Client: My target is a 4Fe-4S binding protein from a Clostridiales bacterium, or possibly one domain of it. The site is mostly helical and mixes greasy side chains with charged and polar ones. How does a nanobody cover the first kind without stranding the second?

The target: MTKRIKIFLYFPPEQTEKPLIHHLIKEYDLMINILQAEVKQGKRGKLTADFEGNDEALRNALTFLEGLGIKYKIFTKSIIWHEDKCIHCGACTAVCPSRALSMNPDDWSLSFNHDKCLLCELCIPACPVNAIDKDFSQ

The starting nanobody: QVQLVQSGGGLVQAGGSLRLSCAASVRVSSIDAMGWYRQAPGKQRELVADIFSNGKLRYADSGKGRFTISRDNAKNTVYLQMNRLKPEDTAVYYCHAYDSSRPSPDAWGQGTQVTVSS

The two are predicted to dock like this:
Amino acid sequence: MTKRIKIFLYFPPEQTEKPLIHHLIKEYDLMINILQAEVKQGKRGKLTADFEGNDEALRNALTFLEGLGIKYKIFTKSIIWHEDKCIHCGACTAVCPSRALSMNPDDWSLSFNHDKCLLCELCIPACPVNAIDKDFSQ
Amino acid sequence: QVQLVQSGGGLVQAGGSLRLSCAASVRVSSIDAMGWYRQAPGKQRELVADIFSNGKLRYADSGKGRFTISRDNAKNTVYLQMNRLKPEDTAVYYCHAYDSSRPSPDAWGQGTQVTVSS
């Protein structure tokens, strides 16, 4: 059974110059979609991605990361945008690092792309009308 | 590139034991992960077991409790002890090393056949 998890990876400096993602895809039959990356040579790296695969493939990938000393967090909650409360002010777009929240240039309405969302929750306190919340269903 | 020399393998009856060996051209303690994958006919290659440079071990469910991986740093060799072998363990077993200090970190042995007769 195929599952998709959203995961944050925190790389030690010695791992930032290596084809880790290639190894995971090739050897564990994972679909990996990179959502955000901050990688500077010789510094700690950060990556947010979706991993998709069966339970064993996901477990093997996570244990491999642990063995290499790569810390990770699996995101277990989601963000909900209440369009009916939104005033389209754009305040949340200023703090959204992945541009999952963005303004449509044609009519200046807010849009929210769930697939780009990093689940960082920075947008929640940024909204002046409290139109953005955590979704307790996940 | 890390060079890997495999030994061991062969034909064994169900319930029997085999030990696979894999010698590396560099210090095994400095290789990030080293161990074994296997591929049965018509199947995808799968992890069997590996050992990380920090000493942590990883075992696939299929061999957990029956297989033991170990490392001899003096001989630059990793061993896979396989006990209570079953016909479904029949596969080509590949030694694998992941050495992140190299531009191409993955290295593979040439494979050894393990055949378990019923």

Consultant: We can compare substitutions, numbering each chain sequentially rather than by an antibody scheme. Every structure and binding outcome here is predicted, and none is measured.

Client: What does D106→N do in the nanobody's CDR3?

Consultant: D106 hydrogen-bonds to target H23. The mutant ranks worse than the start, which remains the running best. It has no reliable pose. Losing the charge may weaken the pairing with histidine in this setting, although an amide can still hydrogen-bond.

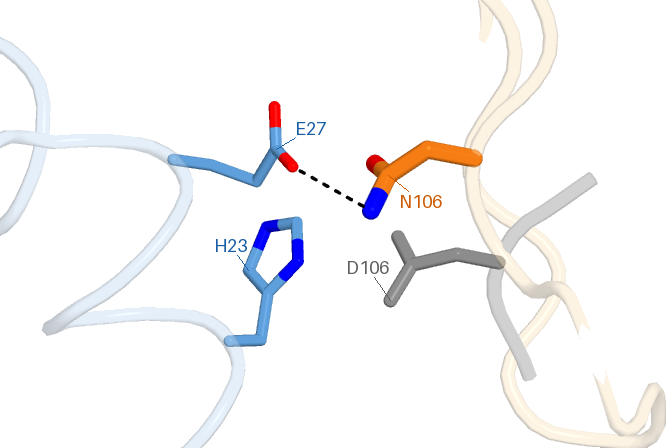
D106→N near target H23 and E27, with the old side chain gray, the new one orange and target residues blue. Throughout, dashed lines are the polar contacts of just the one model drawn; the text counts only contacts that most of the models share.

Client: And S100→L, in the same loop?

Consultant: S100 lies against target K18. Predicted affinity rises, making this the running best. Leucine rests instead on target L68 and I70, probably burying greasy surface that serine cannot. In the framework, binder Y37 gains packing on target Y28 and binder Q44 bonds to target K26's backbone, though binder R45 nears that lysine's like charge.

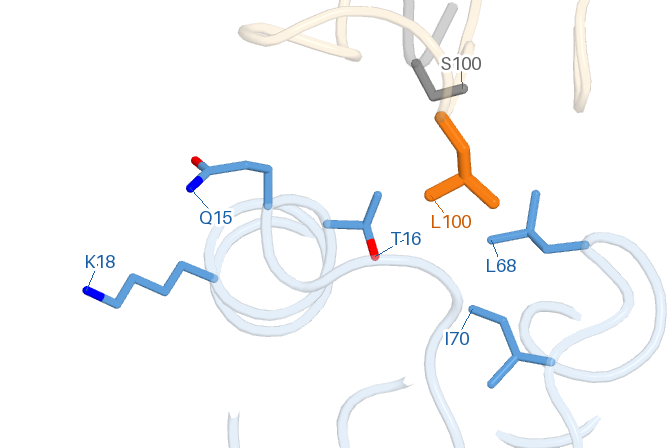
S100→L with target Q15, T16, K18, L68 and I70.

Client: What about A33→V with F52→V?

Consultant: A33 in CDR1 only grazes target F64 and L68, while F52 in CDR2 covers both, plus G67. The pair is predicted to be strongly deleterious, and no dependable pose emerges. Losing the ring could uncover that patch, or valine could crowd position 33; the effects cannot be separated.

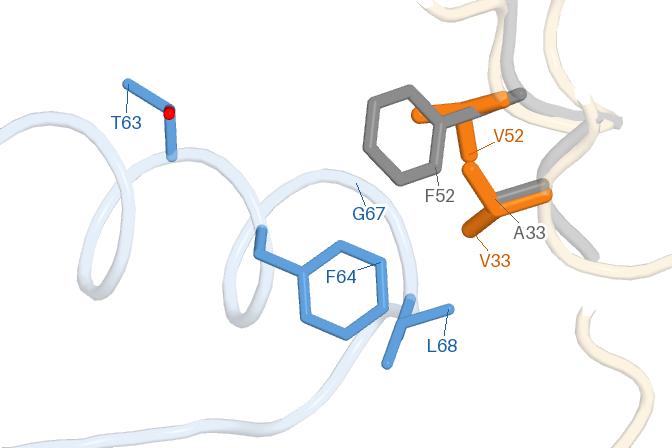
A33→V and F52→V, overlaid on the earlier pose, with target T63, F64, G67 and L68.

Client: Suppose we make L100→P.

Consultant: L100 sits on target L68 and I70. This mutant is a far poorer predicted binder, with an uncertain placement. Proline is nonpolar too, but it has less reach and restricts the backbone, which may distort CDR3.

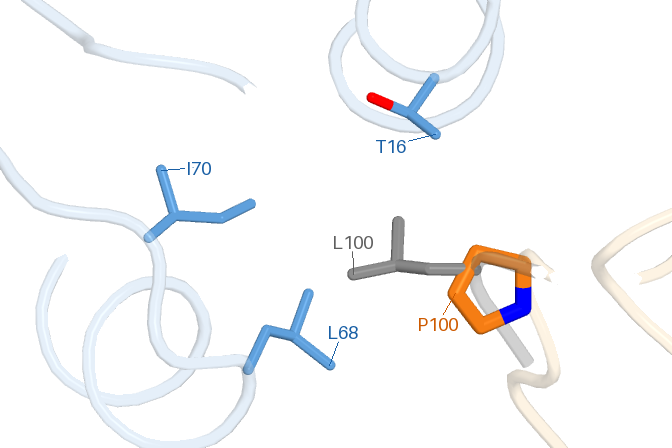
L100→P, overlaid on the earlier pose, with target T16, L68 and I70.

Client: How does R58→Y fare in CDR2?

Consultant: R58 hydrogen-bonds to target Y28, T63 and the backbone of N60, and leans on T63 and F64. Predicted affinity falls sharply. There is no trustworthy pose, but a rigid ring may fit badly where a flexible chain lay.

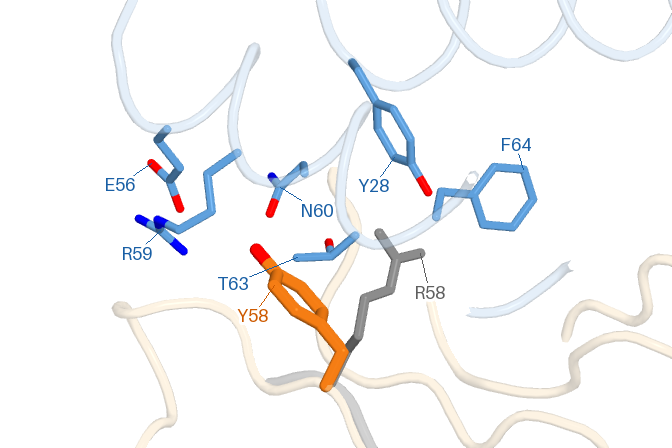
R58→Y, overlaid on the earlier pose, with target Y28, N60, T63 and F64.

Client: And R58→N together with D106→A?

Consultant: Binder R58 makes those same contacts, and D106 bonds to target H23. The mutant ranks far worse and finds no convincing pose. Asparagine offers little nonpolar surface and alanine's side chain cannot hydrogen-bond, so either could be responsible.

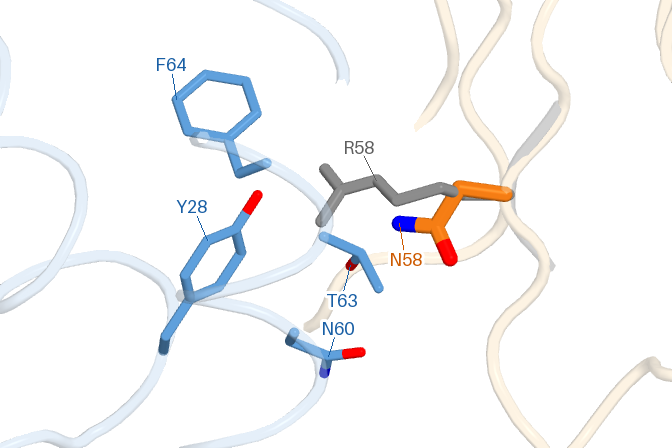
R58→N, overlaid on the earlier pose, with target Y28, N60, T63 and F64.

Client: What happens with D32→E in CDR1?

Consultant: D32 touches target L68. The substitution is expected to hurt badly, and the binder's position becomes unclear. The charge is unchanged and the chain only one carbon longer; that lone contact does not explain so large an effect.

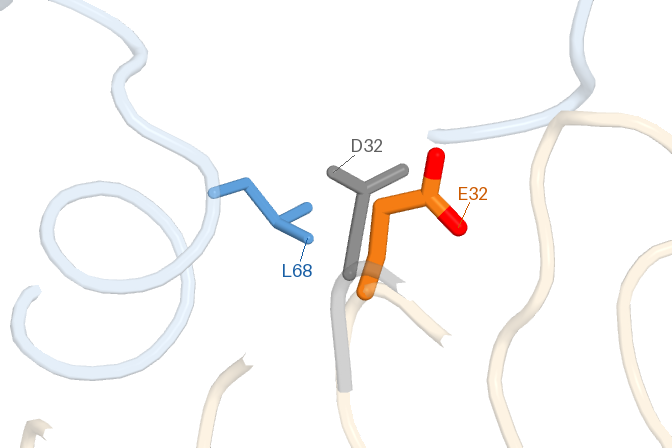
D32→E beside target L68.

Client: Take L100→P with D106→Y.

Consultant: L100 covers target L68 and I70, and D106 bonds to target H23. Together they are predicted to be highly deleterious, leaving no credible pose. Proline alone already ranks far worse, so we learn little about tyrosine.

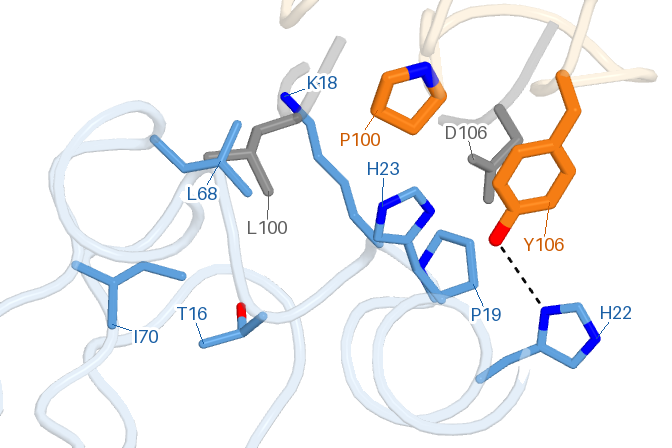
L100→P and D106→Y with target P19, H23, L68 and I70.

Client: How about Y98→D and P105→K, both in CDR3?

Consultant: In the running best, Y98 lies across target H23, F64 and L68 and hydrogen-bonds to the backbone of L20. Binder P105 meets target P19. Predicted affinity drops steeply, with no settled pose. Both substitutions put charge against largely nonpolar surface, a plausible cost for either.

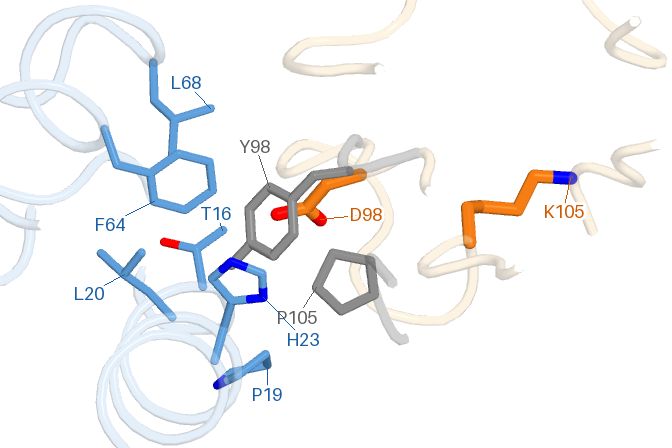
Y98→D and P105→K, overlaid on the earlier pose, with target P19, L20, H23, F64 and L68.

Client: And R58→L with D106→N?

Consultant: R58 has its hydrogen bonds and packing around target Y28, N60, T63 and F64, while D106 bonds to target H23. The mutant is a better predicted binder, so both substitutions enter the running best. L58 packs against target N60, T63 and F64, and N106 keeps the histidine bond. Binder L47 now meets target Y28 and N60, and binder D50 bonds to Y28, while binder Y37 and Q44 lose their contacts with target Y28 and K26.

Leucine may cover this surface without the cost of burying a charge. D106→N ranks worse in the starting design, which makes leucine the tempting explanation, but it is never tested alone.

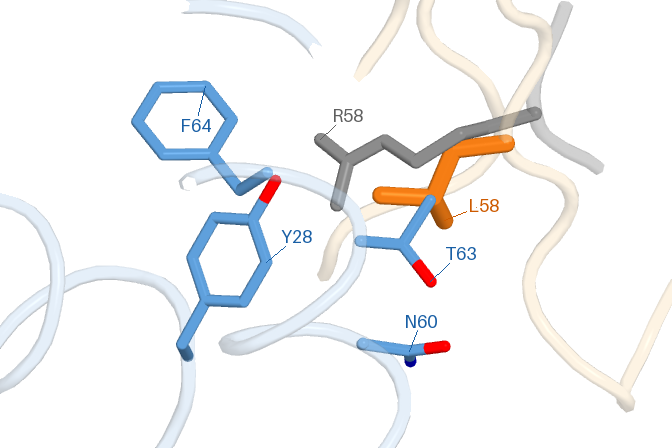
R58→L with target Y28, N60, T63 and F64.

Client: From there, what do L58→Q and L100→P do?

Consultant: L58 rests on target N60, T63 and F64, and L100 now touches target Q15 as well as L68 and I70. The pair ranks far worse, without a reliable pose. Glutamine adds polarity beside an aromatic ring, but the proline could account for the whole loss.

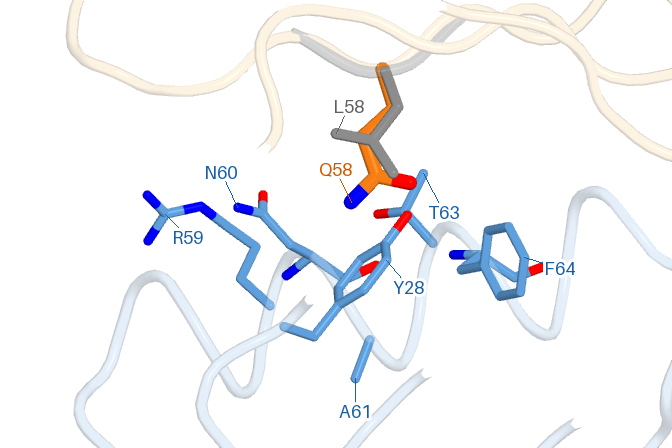
L58→Q, overlaid on the earlier pose, with target Y28, N60, T63 and F64.

Client: And L100→P alone in this background?

Consultant: It replaces the same leucine on target Q15, L68 and I70. Predicted affinity again falls a long way, and the pose is unresolved. Proline needs no help from glutamine to do this, presumably through lost packing or a bent loop.

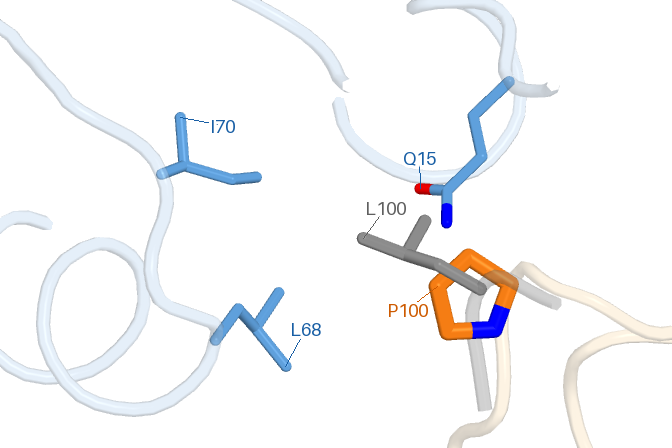
L100→P, overlaid on the earlier pose, with target Q15, L68 and I70.

Client: What about N54→S with Y98→M?

Consultant: N54 in CDR2 bonds to the backbone of target E66 and G67 and lies against the glycine. Y98 spans target H23, F64 and L68 and bonds to L20's backbone. These are expected to hurt severely, and no firm pose results. Serine may be too short, or methionine may lack the needed ring and hydroxyl.

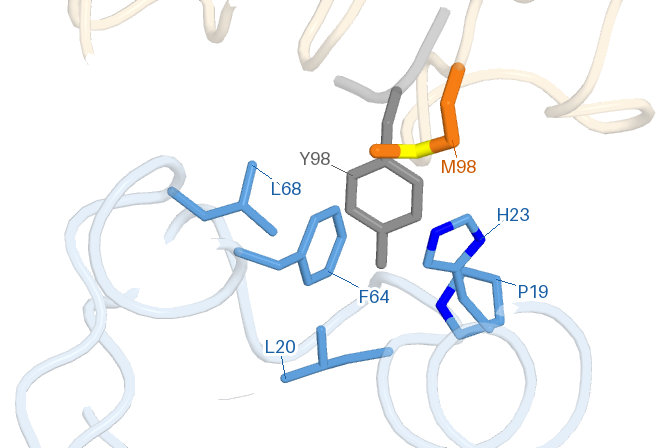
Y98→M with target P19, L20, H23, F64 and L68.

Client: How does D50→I do in CDR2?

Consultant: D50 hydrogen-bonds to target Y28. The substitution is predicted to be beneficial and joins the running best. Isoleucine packs against target F64, and binder Y37 regains its bond to Y28, although binder N54 loses its hold on target E66 and G67. The likely gain is a hydrocarbon replacing a carboxylate beside the phenyl ring, while the target tyrosine still has a partner.

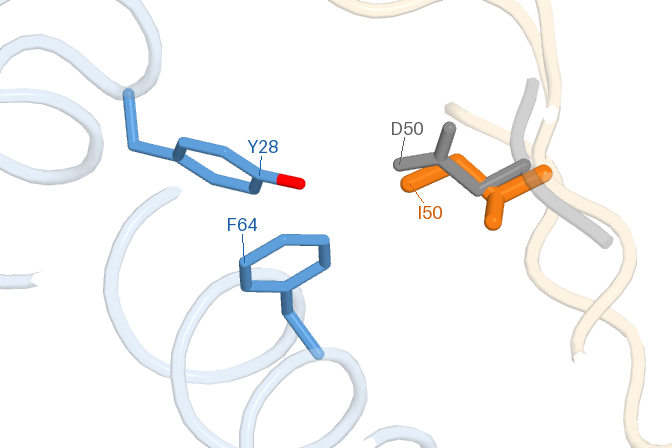
D50→I with target Y28 and F64.

Client: And V28→I in the nanobody's CDR1?

Consultant: Binder V28 makes no lasting contact with the target. The change is predicted to be neutral, so valine stays. Isoleucine makes none either, and the extra carbon presumably has nothing to bury.

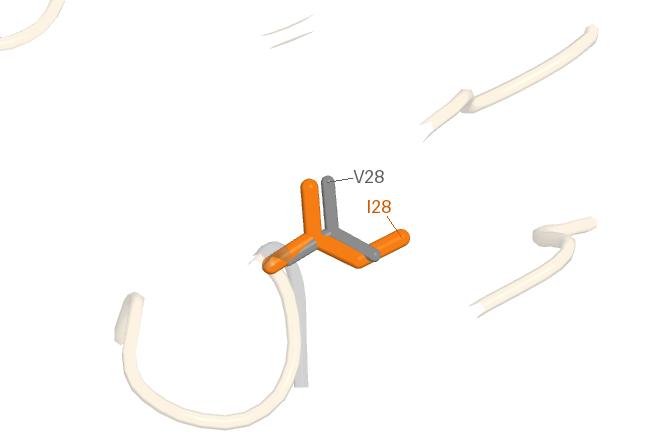
V28→I, with no target residue close enough to draw.

Client: What does I50→W do?

Consultant: I50 sits against target F64. This is a much poorer predicted binder, with no dependable pose. Tryptophan is probably too bulky for the space that isoleucine fills.

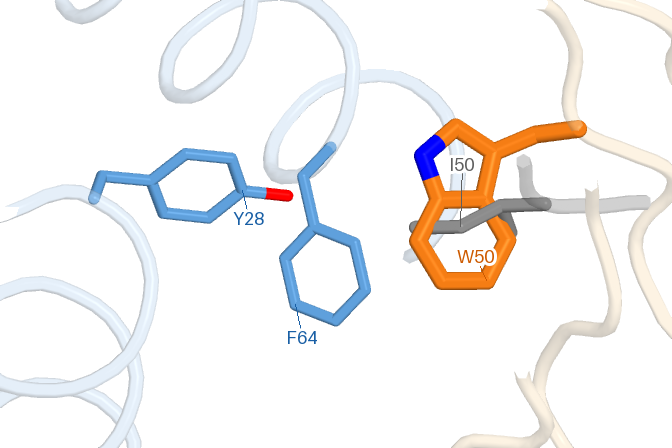
I50→W, overlaid near target Y28 and F64.

Client: And N54→Q with Y98→W?

Consultant: N54 now just brushes target G67. Y98 packs against target L20, H23, F64 and L68 and bonds to L20's backbone. The mutant ranks worse. Q54 bonds to the G67 backbone, and W98 adds target P19 to the packing but lacks the bond to L20. That lost bond may outweigh the added contact, though neither substitution is isolated.

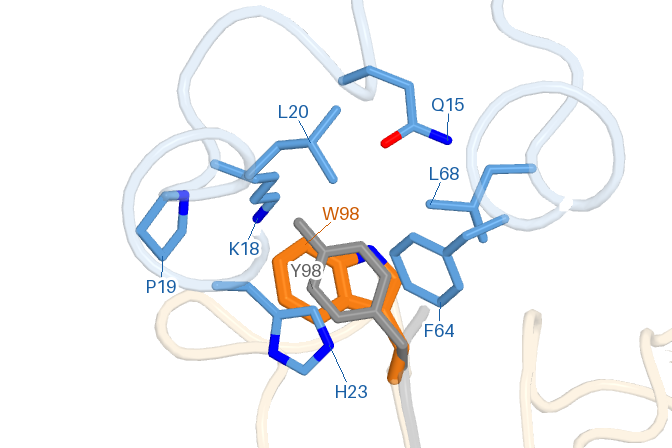
Y98→W with target P19, L20, H23, F64 and L68.

Client: Which design comes out on top?

Consultant: The one carrying D50→I, R58→L, S100→L and D106→N. It ranks far better than the start, though its predicted interface is only moderately confident.

Its sequence: QVQLVQSGGGLVQAGGSLRLSCAASVRVSSIDAMGWYRQAPGKQRELVAIIFSNGKLLYADSGKGRFTISRDNAKNTVYLQMNRLKPEDTAVYYCHAYDLSRPSPNAWGQGTQVTVSS

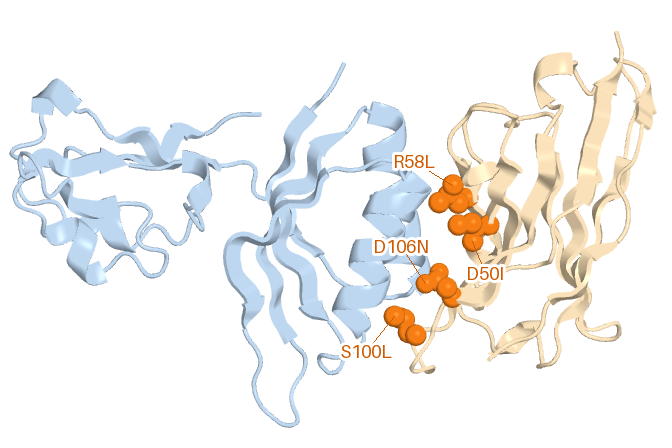
The whole final complex, with the target pale blue, the binder pale orange and side chains that differ from the start as orange spheres.

Client: So what does this target want from a binder?

Consultant: The predictions favor medium-sized aliphatic side chains on its exposed patch: binder I50 on target F64, L58 on N60 and T63, and L100 on L68 and I70. They also favor keeping binder F52 and Y98 as aromatics over target F64, with the tyrosine bonding to target L20's backbone, although both are changed only in pairs.

Around that core, the model retains polar partners. Binder Y37 bonds to target H23 and Y28, and binder N106 to H23. Binder R45, K56 and D61 form salt bridges with target E27, E66 and R59, respectively.

The predictions disfavor proline at binder position 100, tryptophan at 50, tyrosine at 58 and glutamate at 32. A nonpolar side chain is expected to help where it fits the space and nearby polar groups still find partners.